# Side-Chain Substitutions in a Helical Minibinder Against a *Saccharopolyspora* PPOX-Class Oxidoreductase

The target was the TIGR03618 family F420-dependent PPOX class oxidoreductase from *Saccharopolyspora*.

Target sequence: MSRRGQITMSEDEIVEFIDERRVVVLASVKSDGRPHLVPMWFVPNGTTIEVWSYGRSQKTVNLRRDPRATLLLETGTDYGELRGVSLECGVEVFDEPEEVERLGLAIAVRYGQLTEAEAKDDGVREVMRGRAAKRVGFRFTPTRTLSWDHRKLGGTY

Starting binder sequence: MSEERREEIDRIIEEVRAVGRESGRRGRLLAIHVILAAGNLRLAGDDPEEVALHKAELREVRARLDADTARLRELVDLLLR

Modelled complex:
Amino acid sequence: MSRRGQITMSEDEIVEFIDERRVVVLASVKSDGRPHLVPMWFVPNGTTIEVWSYGRSQKTVNLRRDPRATLLLETGTDYGELRGVSLECGVEVFDEPEEVERLGLAIAVRYGQLTEAEAKDDGVREVMRGRAAKRVGFRFTPTRTLSWDHRKLGGTY
Amino acid sequence: MSEERREEIDRIIEEVRAVGRESGRRGRLLAIHVILAAGNLRLAGDDPEEVALHKAELREVRARLDADTARLRELVDLLLR
Repeated sequence: MSRRGQITMSEDEIVEFIDERRVVVLASVKSDGRPHLVPMWFVPNGTTIEVWSYGRSQKTVNLRRDPRATLLLETGTDYGELRGVSLECGVEVFDEPEEVERLGLAIAVRYGQLTEAEAKDDGVREVMRGRAAKRVGFRFTPTRTLSWDHRKLGGTY
Repeated sequence: MSEERREEIDRIIEEVRAVGRESGRRGRLLAIHVILAAGNLRLAGDDPEEVALHKAELREVRARLDADTARLRELVDLLLR
């Protein structure tokens, strides 16, 4: 087995790694071809990743024009602890108010801004509905995945 | 202190009770709104368009906080006279 094959994550490891991360880097392409990179909070479902953003943001403009996105999740500083997943994705943009509100609530719960009980409170949902009205959702579905887990090199040093 | 002033204080106390009941609920929702908006600002990094959008949301929340507390401040000022 090559060292590259040795450090590749299984499908289950990729799902677990994504779920453990709290920040994804979203890469999109500006009109002049320059990459636009931004850290995002996200909600995973397996390897599918959802984020939201203001409808007029640079990333929204980029992805409506050119729906190719690459997502990066990574951790570690020491060589033997580096881990990462790079996802080349197709992109669905959605703006149905109930779907965007659902996503906003899910993000808020995942990142500890709301409890699950607060996310069901009518007043809190009304606040979120107002915020969702200014935003769109993005659903990223991987078409190509790269991964590395340098902790798997430990037995071969 | 005149009897008129004592009656005015009693009316102010009753209004403070009513304002207080509703302000507690609205204050909690405004605090939640601040928390939600602050999370976005924390993540925005140094992208000036994203920062400007999140700060605009916080200014809207601040304006509602100011409006929600305005009556209570007015009632306190009446008591301070």

All structures, contacts and binding effects reported here are computational predictions; none was measured.

## Binder position 36 and the Q113–R131 surface

The first design carried L36F. L36 sits on helix 2 of the binder, where its side chain lay against the target's Q113, L114, M128 and R131 and its backbone hydrogen-bonded to Q113 and R131. Following L36F, the complex with the target was predicted to be less stable than the starting design, which remained the current lead. The model gave no reliable placement for F36, so the contacts cannot explain the result. Phenylalanine is larger than leucine, and a poorer fit in this space is one possible reason.

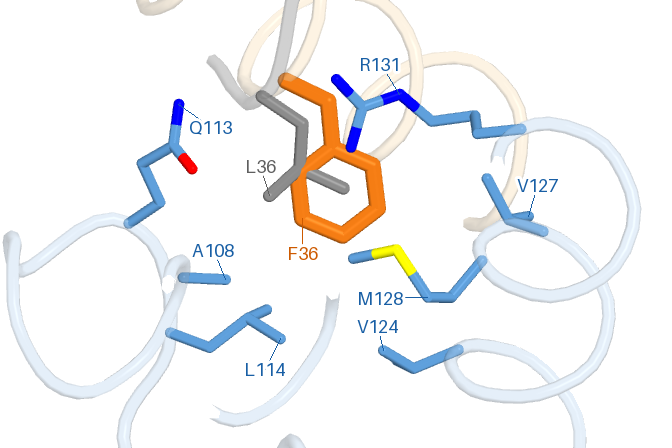
L36F on binder helix 2, with the old side chain in gray, the new one in orange and target residues including Q113, L114, M128 and R131 in blue. Each close-up shows one of several predicted models, with close polar atoms joined by dashes; the text follows the consensus of the predictions, so the two can differ.

The second design combined L36E/L43M. L36 had the contacts just described, and L43, further along helix 2, rested on the target's P39, M40 and W41. Introduced into this binder, the pair was a predicted setback for binding, and the current lead was kept. Neither new side chain was placed with confidence. A charged glutamate is a poor replacement for leucine beside L114 and M128, which may have contributed, but the two substitutions were not separated.

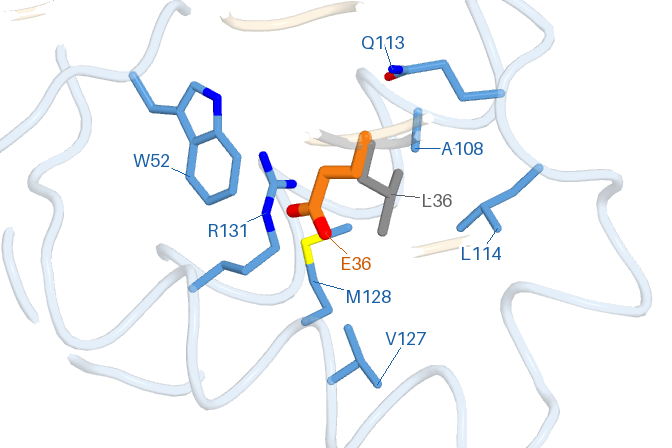
L36E, laid onto the earlier design's pose, with target residues including Q113, L114, M128 and R131.

The third design carried I32Y/L36T/E57D. I32 lay against the target's V124, one helical turn before L36. E57, on helix 3, formed salt bridges with the target's R131 and R135, hydrogen-bonded to its Y54 and also rested on R131. The I32Y/L36T/E57D change seemed to hurt predicted binding, and the current lead stayed in place. None of the three new residues had a dependable position. Threonine is smaller and more polar than leucine, so lost nonpolar contact at position 36 is plausible, though any of the three could have been responsible.

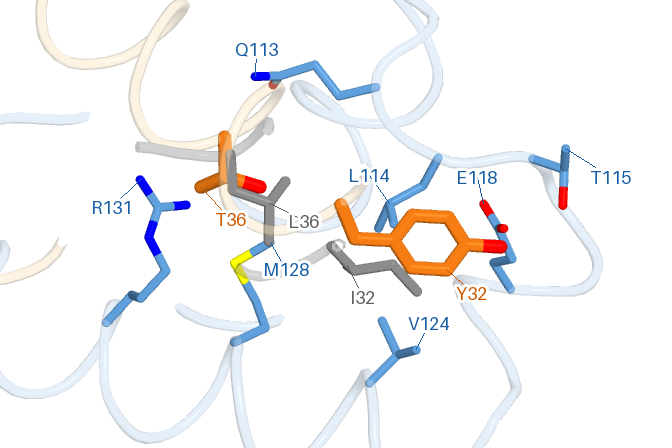
L36T and I32Y, laid onto the earlier design's pose, with target residues including Q113, L114, V124 and M128.

## Helix 3 and the Y54–R135 surface

The next design carried N40E/L53I. N40, on helix 2, made only slight contact with the target's R131 and R135, while L53, on helix 3, covered part of the target's Y54. After N40E/L53I, the predicted affinity for the target was higher, and both substitutions were carried forward. E40 formed salt bridges with R131 and R135 and a hydrogen bond to W52; I53 still rested on Y54. An acid facing two arginines is a likely source of the gain, although the pair was not tested separately.

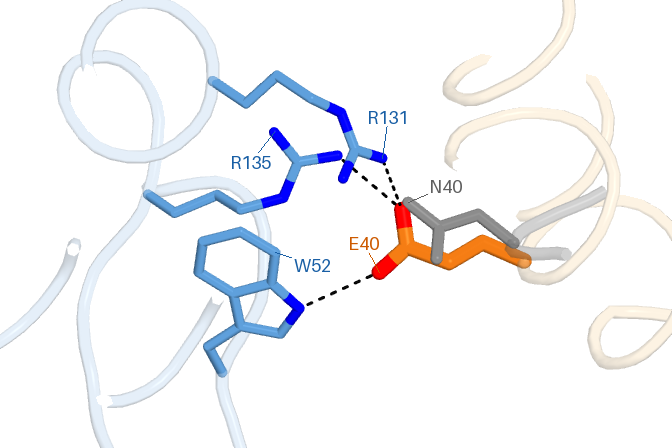
N40E on binder helix 2, with target residues W52, R131 and R135.

I53F followed. In the current lead, I53 touched only the target's Y54. Following I53F, the complex with the target was predicted to be more stable, and F53 became part of the current lead. The new ring lay against both Y54 and R135. Nearby, binder residue E50 gained contact with the target's Y54, while binder residue H54 lost its contact there. The larger aromatic side chain probably covered more of this surface than isoleucine did.

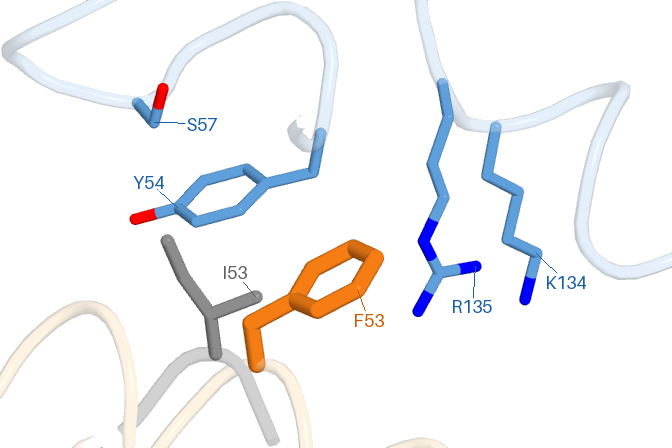
I53F on binder helix 3, with target residues Y54, S57, K134 and R135.

A further design combined A37V/L43M/H54Y. A37 made marginal contact with the target's R131, L43 rested on P39, M40 and W41, and H54 made marginal contact with R135. Introduced into this binder, the three substitutions were a predicted improvement for binding, and all were carried forward. M43 kept the earlier contacts and added V23, while V37 and the binder's Y54 still made only marginal contact. Elsewhere, F53 reached the target's K134 and D47 hydrogen-bonded to the backbone of Q58, but E40 lost its hydrogen bond to W52. E50 and E57 also lost their packing against Y54 and R131, respectively. Methionine's longer, flexible side chain may have helped it reach V23, but the gain cannot be assigned to one substitution.

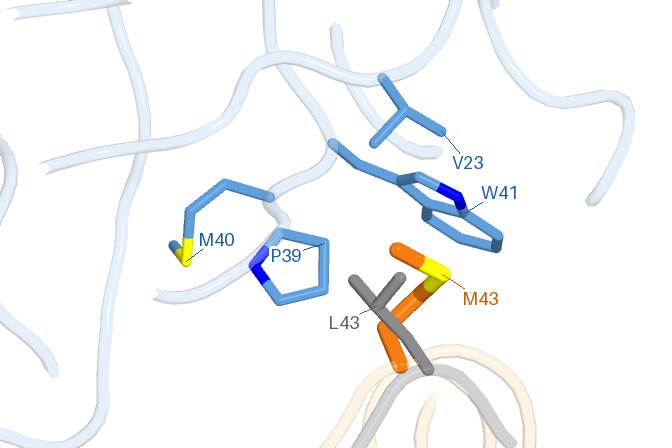
L43M on binder helix 2, with target residues V23, P39, M40 and W41.

E50D was then tested on helix 3, where E50 formed a salt bridge with the target's K59. The E50D change seemed to hurt predicted binding, and the current lead kept E50. D50 retained the salt bridge, but F53 lost its packing against K134 and R135, and D47 lost its hydrogen bond to the backbone of Q58. New contacts with the target's Y54 came from the backbone of F53 and from the binder's Y54 and E57. Aspartate is shorter than glutamate, so holding the same lysine may have disturbed neighboring contacts.

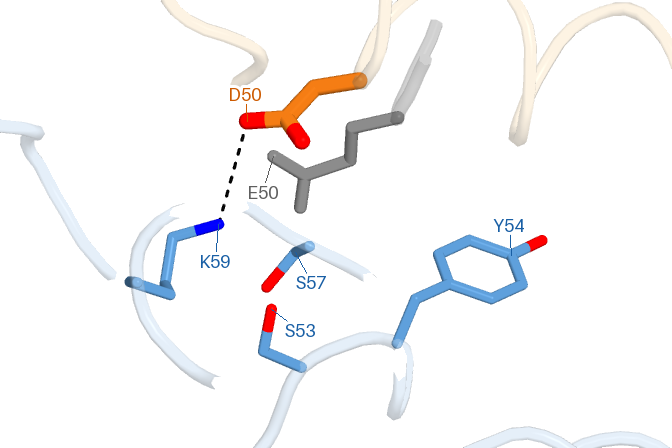
E50D on binder helix 3, with target residues S53, Y54, S57 and K59.

## Binder positions 33 and 22

The next design carried H33R. H33, on helix 2, lay against the target's V127 and R131. After H33R, the predicted affinity for the target was about the same, and the current lead was unchanged. R33 stayed against V127 but no longer rested on R131, another positively charged residue. L29 gained contact with V127, whereas I32 lost V124 and E57 lost its salt bridge with R131. These mixed changes may have roughly offset one another.

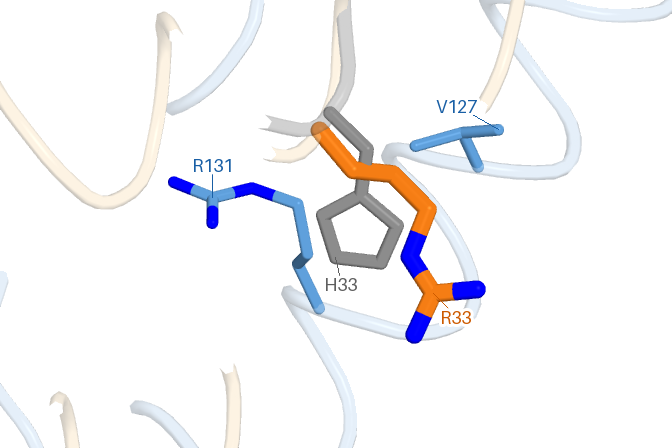
H33R on binder helix 2, with target residues V127 and R131.

E22T changed a helix 1 residue that had no steady contact with the target. Following E22T, the complex with the target was predicted to be more stable, and T22 was carried forward. T22 made no steady target contact either, so any effect was indirect. Nearby R25 gained a salt bridge with the target's D121, while E50 gained contact with S57 and E57 with R131; D47 lost its hydrogen bond to the backbone of Q58. Removing a negative charge close in sequence to R25 may have left that arginine freer to pair with D121.

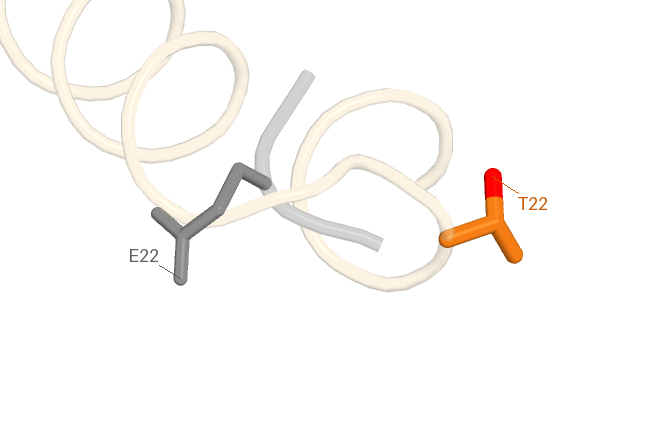
E22T on binder helix 1, with the old binder laid onto the new pose and no target residue close enough to be drawn.

## Helix 2 between D121 and W41

A triple design carried R25S/I35Y/E60Q. R25 paired with the target's D121, and E60, on helix 3, formed a salt bridge with K134. I35 lay against Q113 and hydrogen-bonded to it through its backbone. Introduced into this binder, the combination was a predicted setback for binding, and the current lead stood. S25 made no steady target contact, and Q60 kept only a hydrogen bond to K134. Y35 preserved both interactions with Q113. R17 gained a hydrogen bond to the backbone of G112 and M43 regained V23, but I32 lost V124. The loss of two salt bridges is a plausible reason, though the substitutions were not isolated.

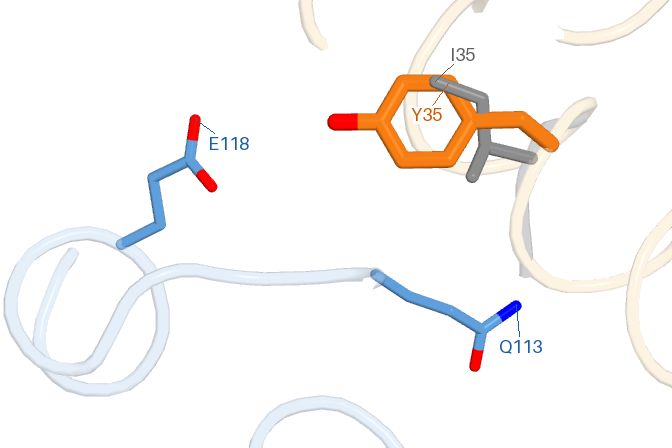
I35Y on binder helix 2, with target residues Q113 and E118.

L36W/G39S returned to position 36. L36 still rested on the target's Q113, L114, M128 and R131, with a backbone hydrogen bond to Q113; G39 made slight contact with W41 and Q113. The L36W/G39S change seemed to hurt predicted binding badly, and the current lead was retained. W36 reached W52 but lost L114 and the backbone hydrogen bond, while S39 settled against W41. I35 lost both of its interactions with Q113, and I32 lost V124. Tryptophan's bulk may have displaced this part of helix 2, although G39S could also have contributed.

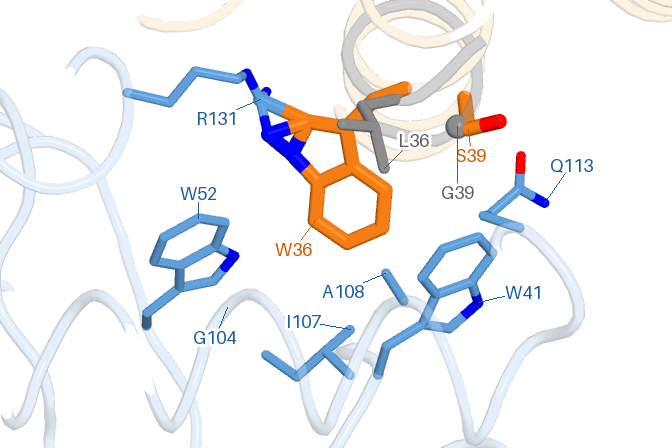
L36W and G39S on binder helix 2, with target residues including W41, W52, Q113 and R131.

## Binder position 33 with distal position 77

The next design combined H33R/D77E. H33 now lay against the target's V127, and D77, on helix 4, had no steady target contact. After H33R/D77E, the predicted affinity for the target was much higher, and both substitutions entered the current lead. R33 still rested on V127, and E77 still had no steady contact. E50 gained packing against Y54 but lost S57, and E57 lost its packing against R131. These modest changes do not explain so large a gain. H33R alone had been neutral in an earlier lead, but that did not isolate D77E here, because the surrounding design had since changed.

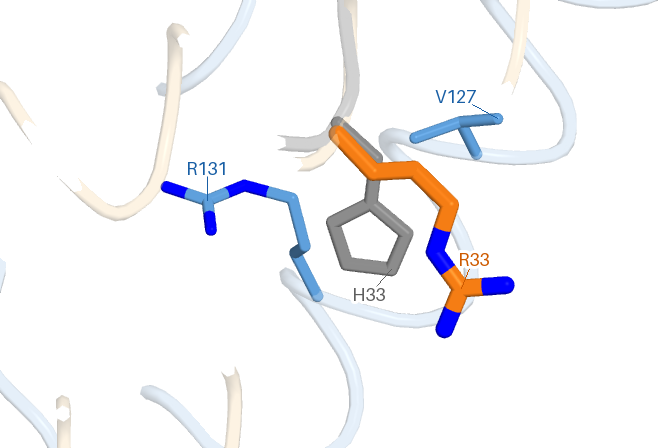
H33R on binder helix 2, with target residues V127 and R131.

## The P39–W41 edge and the basic cluster

M43F was tested where M43 rested on the target's P39 and W41. Following M43F, the complex with the target was predicted to be far less stable, and the current lead kept methionine. F43 retained both contacts and added V23, so local contact alone does not account for the loss. E40 lost its hydrogen bond to W52 and E60 its salt bridge with K134, while D47 regained its hydrogen bond to the backbone of Q58. The bulkier, more rigid ring may have fitted locally at the expense of these polar interactions.

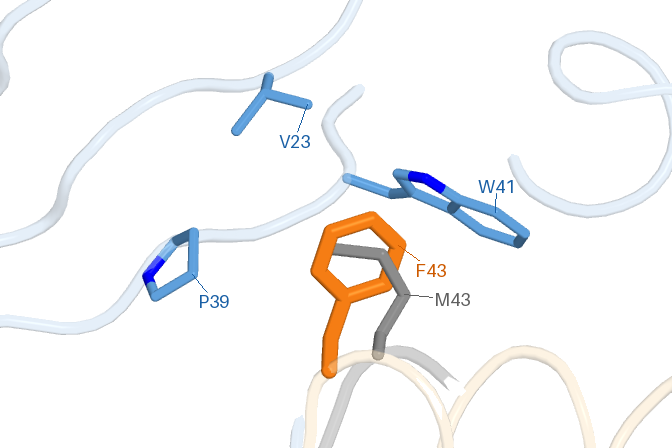
M43F on binder helix 2, with target residues V23, P39 and W41.

Another design carried E40A/E57K. E40 hydrogen-bonded to the target's W52, and both E40 and E57 formed salt bridges with R131 and R135. Introduced into this binder, the pair was a large predicted setback for binding, and the current lead was kept. A40 made no steady target contact, while K57 placed a positive charge near the target's K134. F53 also lost R135, and E60 lost its salt bridge with K134. Removing two acids from a basic surface, and adding a lysine, probably created a charge mismatch; the two contributions remain unseparated.

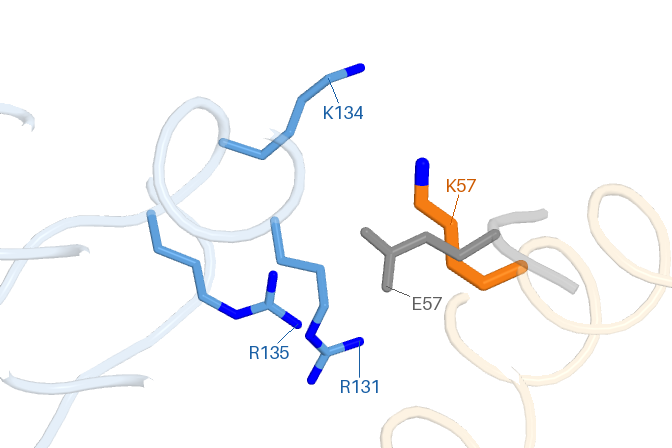
E57K on binder helix 3, with target residues R131, K134 and R135.

## Binder positions 29 and 53

L29Y changed a helix 2 leucine that lay against the target's G123 and V124. The L29Y change seemed to do nothing appreciable for predicted binding, and the current lead kept L29. Y29 retained those contacts, packed against D121 and hydrogen-bonded to it, but R25 lost its salt bridge with the same aspartate. The new polar contact may simply have compensated for the lost ion pair.

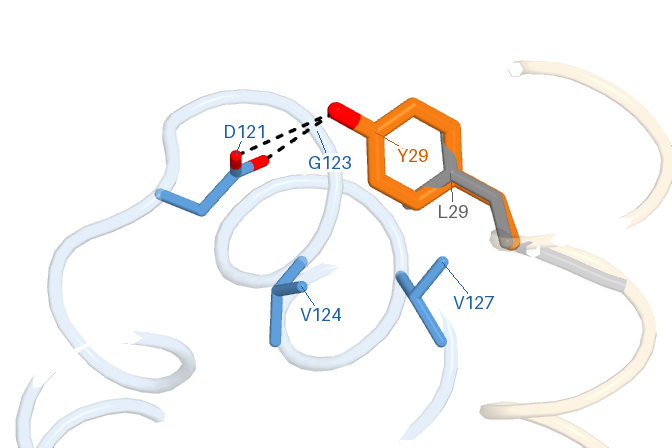
L29Y on binder helix 2, with target residues D121, G123, V124 and V127.

F53W was tested next. F53 lay against the target's Y54, K134 and R135. After F53W, the predicted affinity for the target was about the same, and F53 was retained. W53 kept Y54 but exchanged K134 and R135 for R56 and S57. The binder's Y54 gained contact with the target's Y54, while E50 lost it. Both side chains are large and aromatic, which may explain why the altered contacts had little net effect.

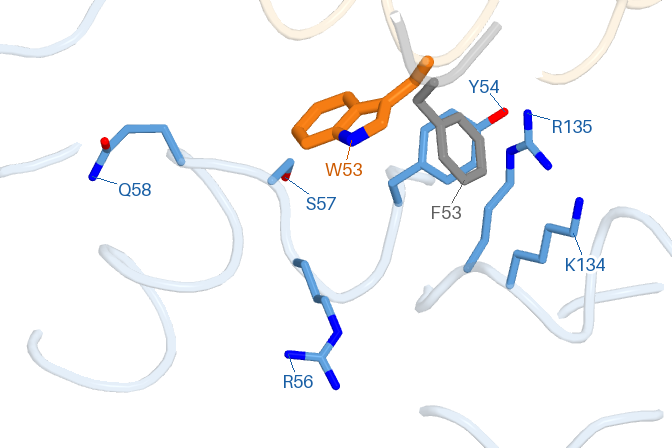
F53W on binder helix 3, with target residues including Y54, R56, S57, K134 and R135.

F53A was tested at the same position, against the same F53 contacts with Y54, K134 and R135. Following F53A, the complex with the target was predicted to be far less stable, and the current lead did not change. A53 touched only Y54. E50 gained a hydrogen bond to the target's S53 and contact with S57, and D47 hydrogen-bonded to the backbone of Q58, but these gains did not compensate. Alanine is probably too small to cover the surface reached by phenylalanine.

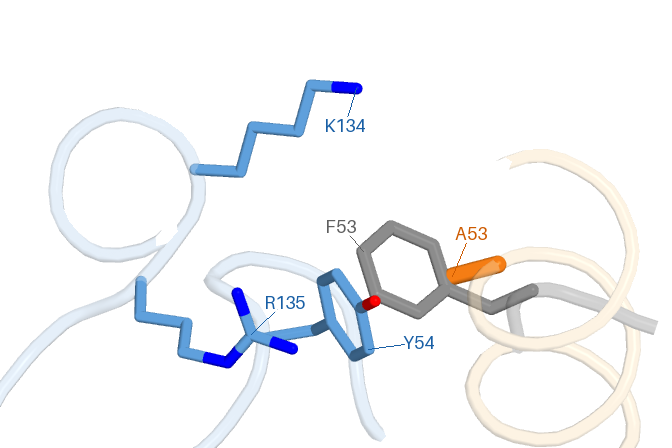
F53A on binder helix 3, with target residues Y54, K134 and R135.

## Helix 2 charges and the W41 edge

A design with R25S/M43F/E49I altered three positions. R25 paired with the target's D121, M43 rested on P39 and W41, and E49, on helix 3, made slight contact with Y54. Introduced into this binder, the combination was a major predicted setback for binding, and the current lead was retained. S25 and I49 had no steady target contacts, while F43 lay against V23, P39, M40 and W41. The binder's Y54 gained the target's Y54, and E57 gained R131. However, R17 lost its hydrogen bond to the backbone of Q113, E40 lost W52 and E50 lost Y54. The bulk of F43 may again have been harmful, as M43F alone had produced a large predicted loss, but the other substitutions could have added to it.

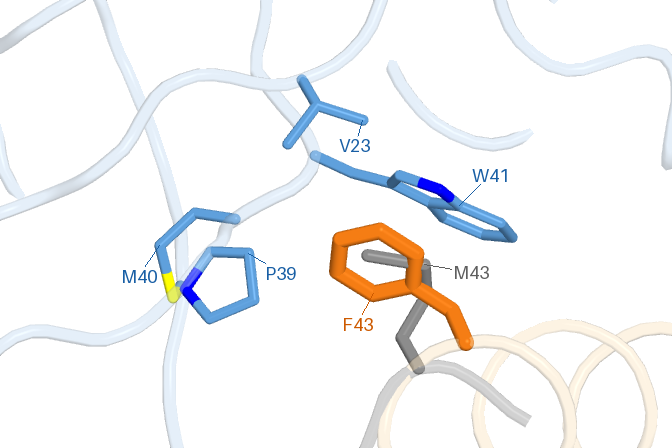
M43F on binder helix 2, with target residues V23, P39, M40 and W41.

R28K altered a helix 2 residue whose arginine formed a salt bridge with the target's E118. The R28K change seemed to do nothing appreciable for predicted binding, and the current lead kept R28. K28 made no steady target contact despite retaining the positive charge. The E118 salt bridge therefore appeared to contribute little to the predicted result.

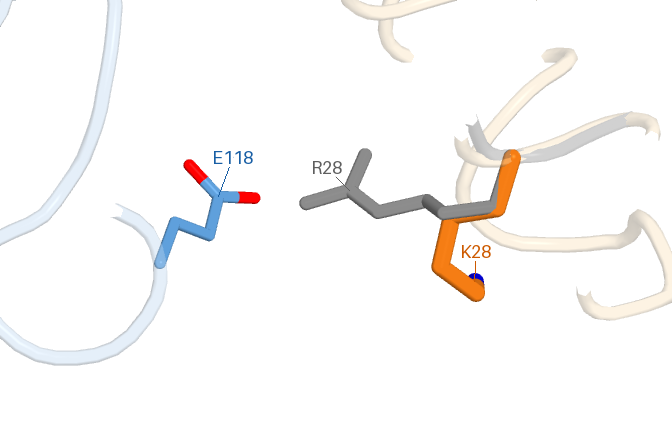
R28K on binder helix 2, with target residue E118.

## Selected binder and target preferences

The overall best design was the lead established by H33R/D77E. Relative to the starting binder, it carried E22T/H33R/A37V/N40E/L43M/L53F/H54Y/D77E, and its predicted binding was far better.

Final binder sequence: MSEERREEIDRIIEEVRAVGRTSGRRGRLLAIRVILVAGELRMAGDDPEEVAFYKAELREVRARLDADTARLRELVELLLR

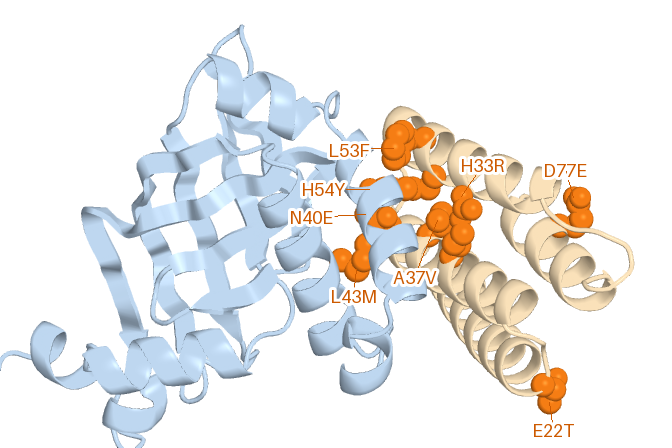
The whole final complex, with the target in pale blue, the binder in pale orange and side chains that differ from the start shown as orange spheres.

The predictions favor a binder that joins a fitted nonpolar surface on helix 2 to acidic and aromatic side chains facing the target's basic cluster. At position 36, leucine suits the surface formed by Q113, L114, M128 and R131. Phenylalanine alone was unfavorable there, and designs containing glutamate, threonine or tryptophan also fared worse, though those came with other substitutions. At position 43, methionine is preferred to phenylalanine beside P39 and W41; its advantage over leucine is less certain because L43M was never isolated in a favorable design.

Position 53 calls for a large aromatic side chain. Phenylalanine improved on isoleucine, tryptophan performed similarly to phenylalanine, and alanine was much poorer. Acids at positions 40 and 57 suit the target's R131 and R135, although their individual contributions remain unresolved. Glutamate is preferred to the shorter aspartate at position 50, opposite K59. An acid at position 60 can pair with K134, but its importance was not isolated.

Other positions appear more tolerant. Leucine and tyrosine were similar at position 29, as were arginine and lysine at position 28. R25 can pair with D121, but its value remains uncertain. The benefits associated with T22 and with the R33/E77 pair are not explained by direct contacts and should not be treated as general rules. Overall, the predictions advise against excess bulk at positions 36 and 43, loss of aromatic coverage at position 53, and positive charge facing the target's R131, K134 and R135.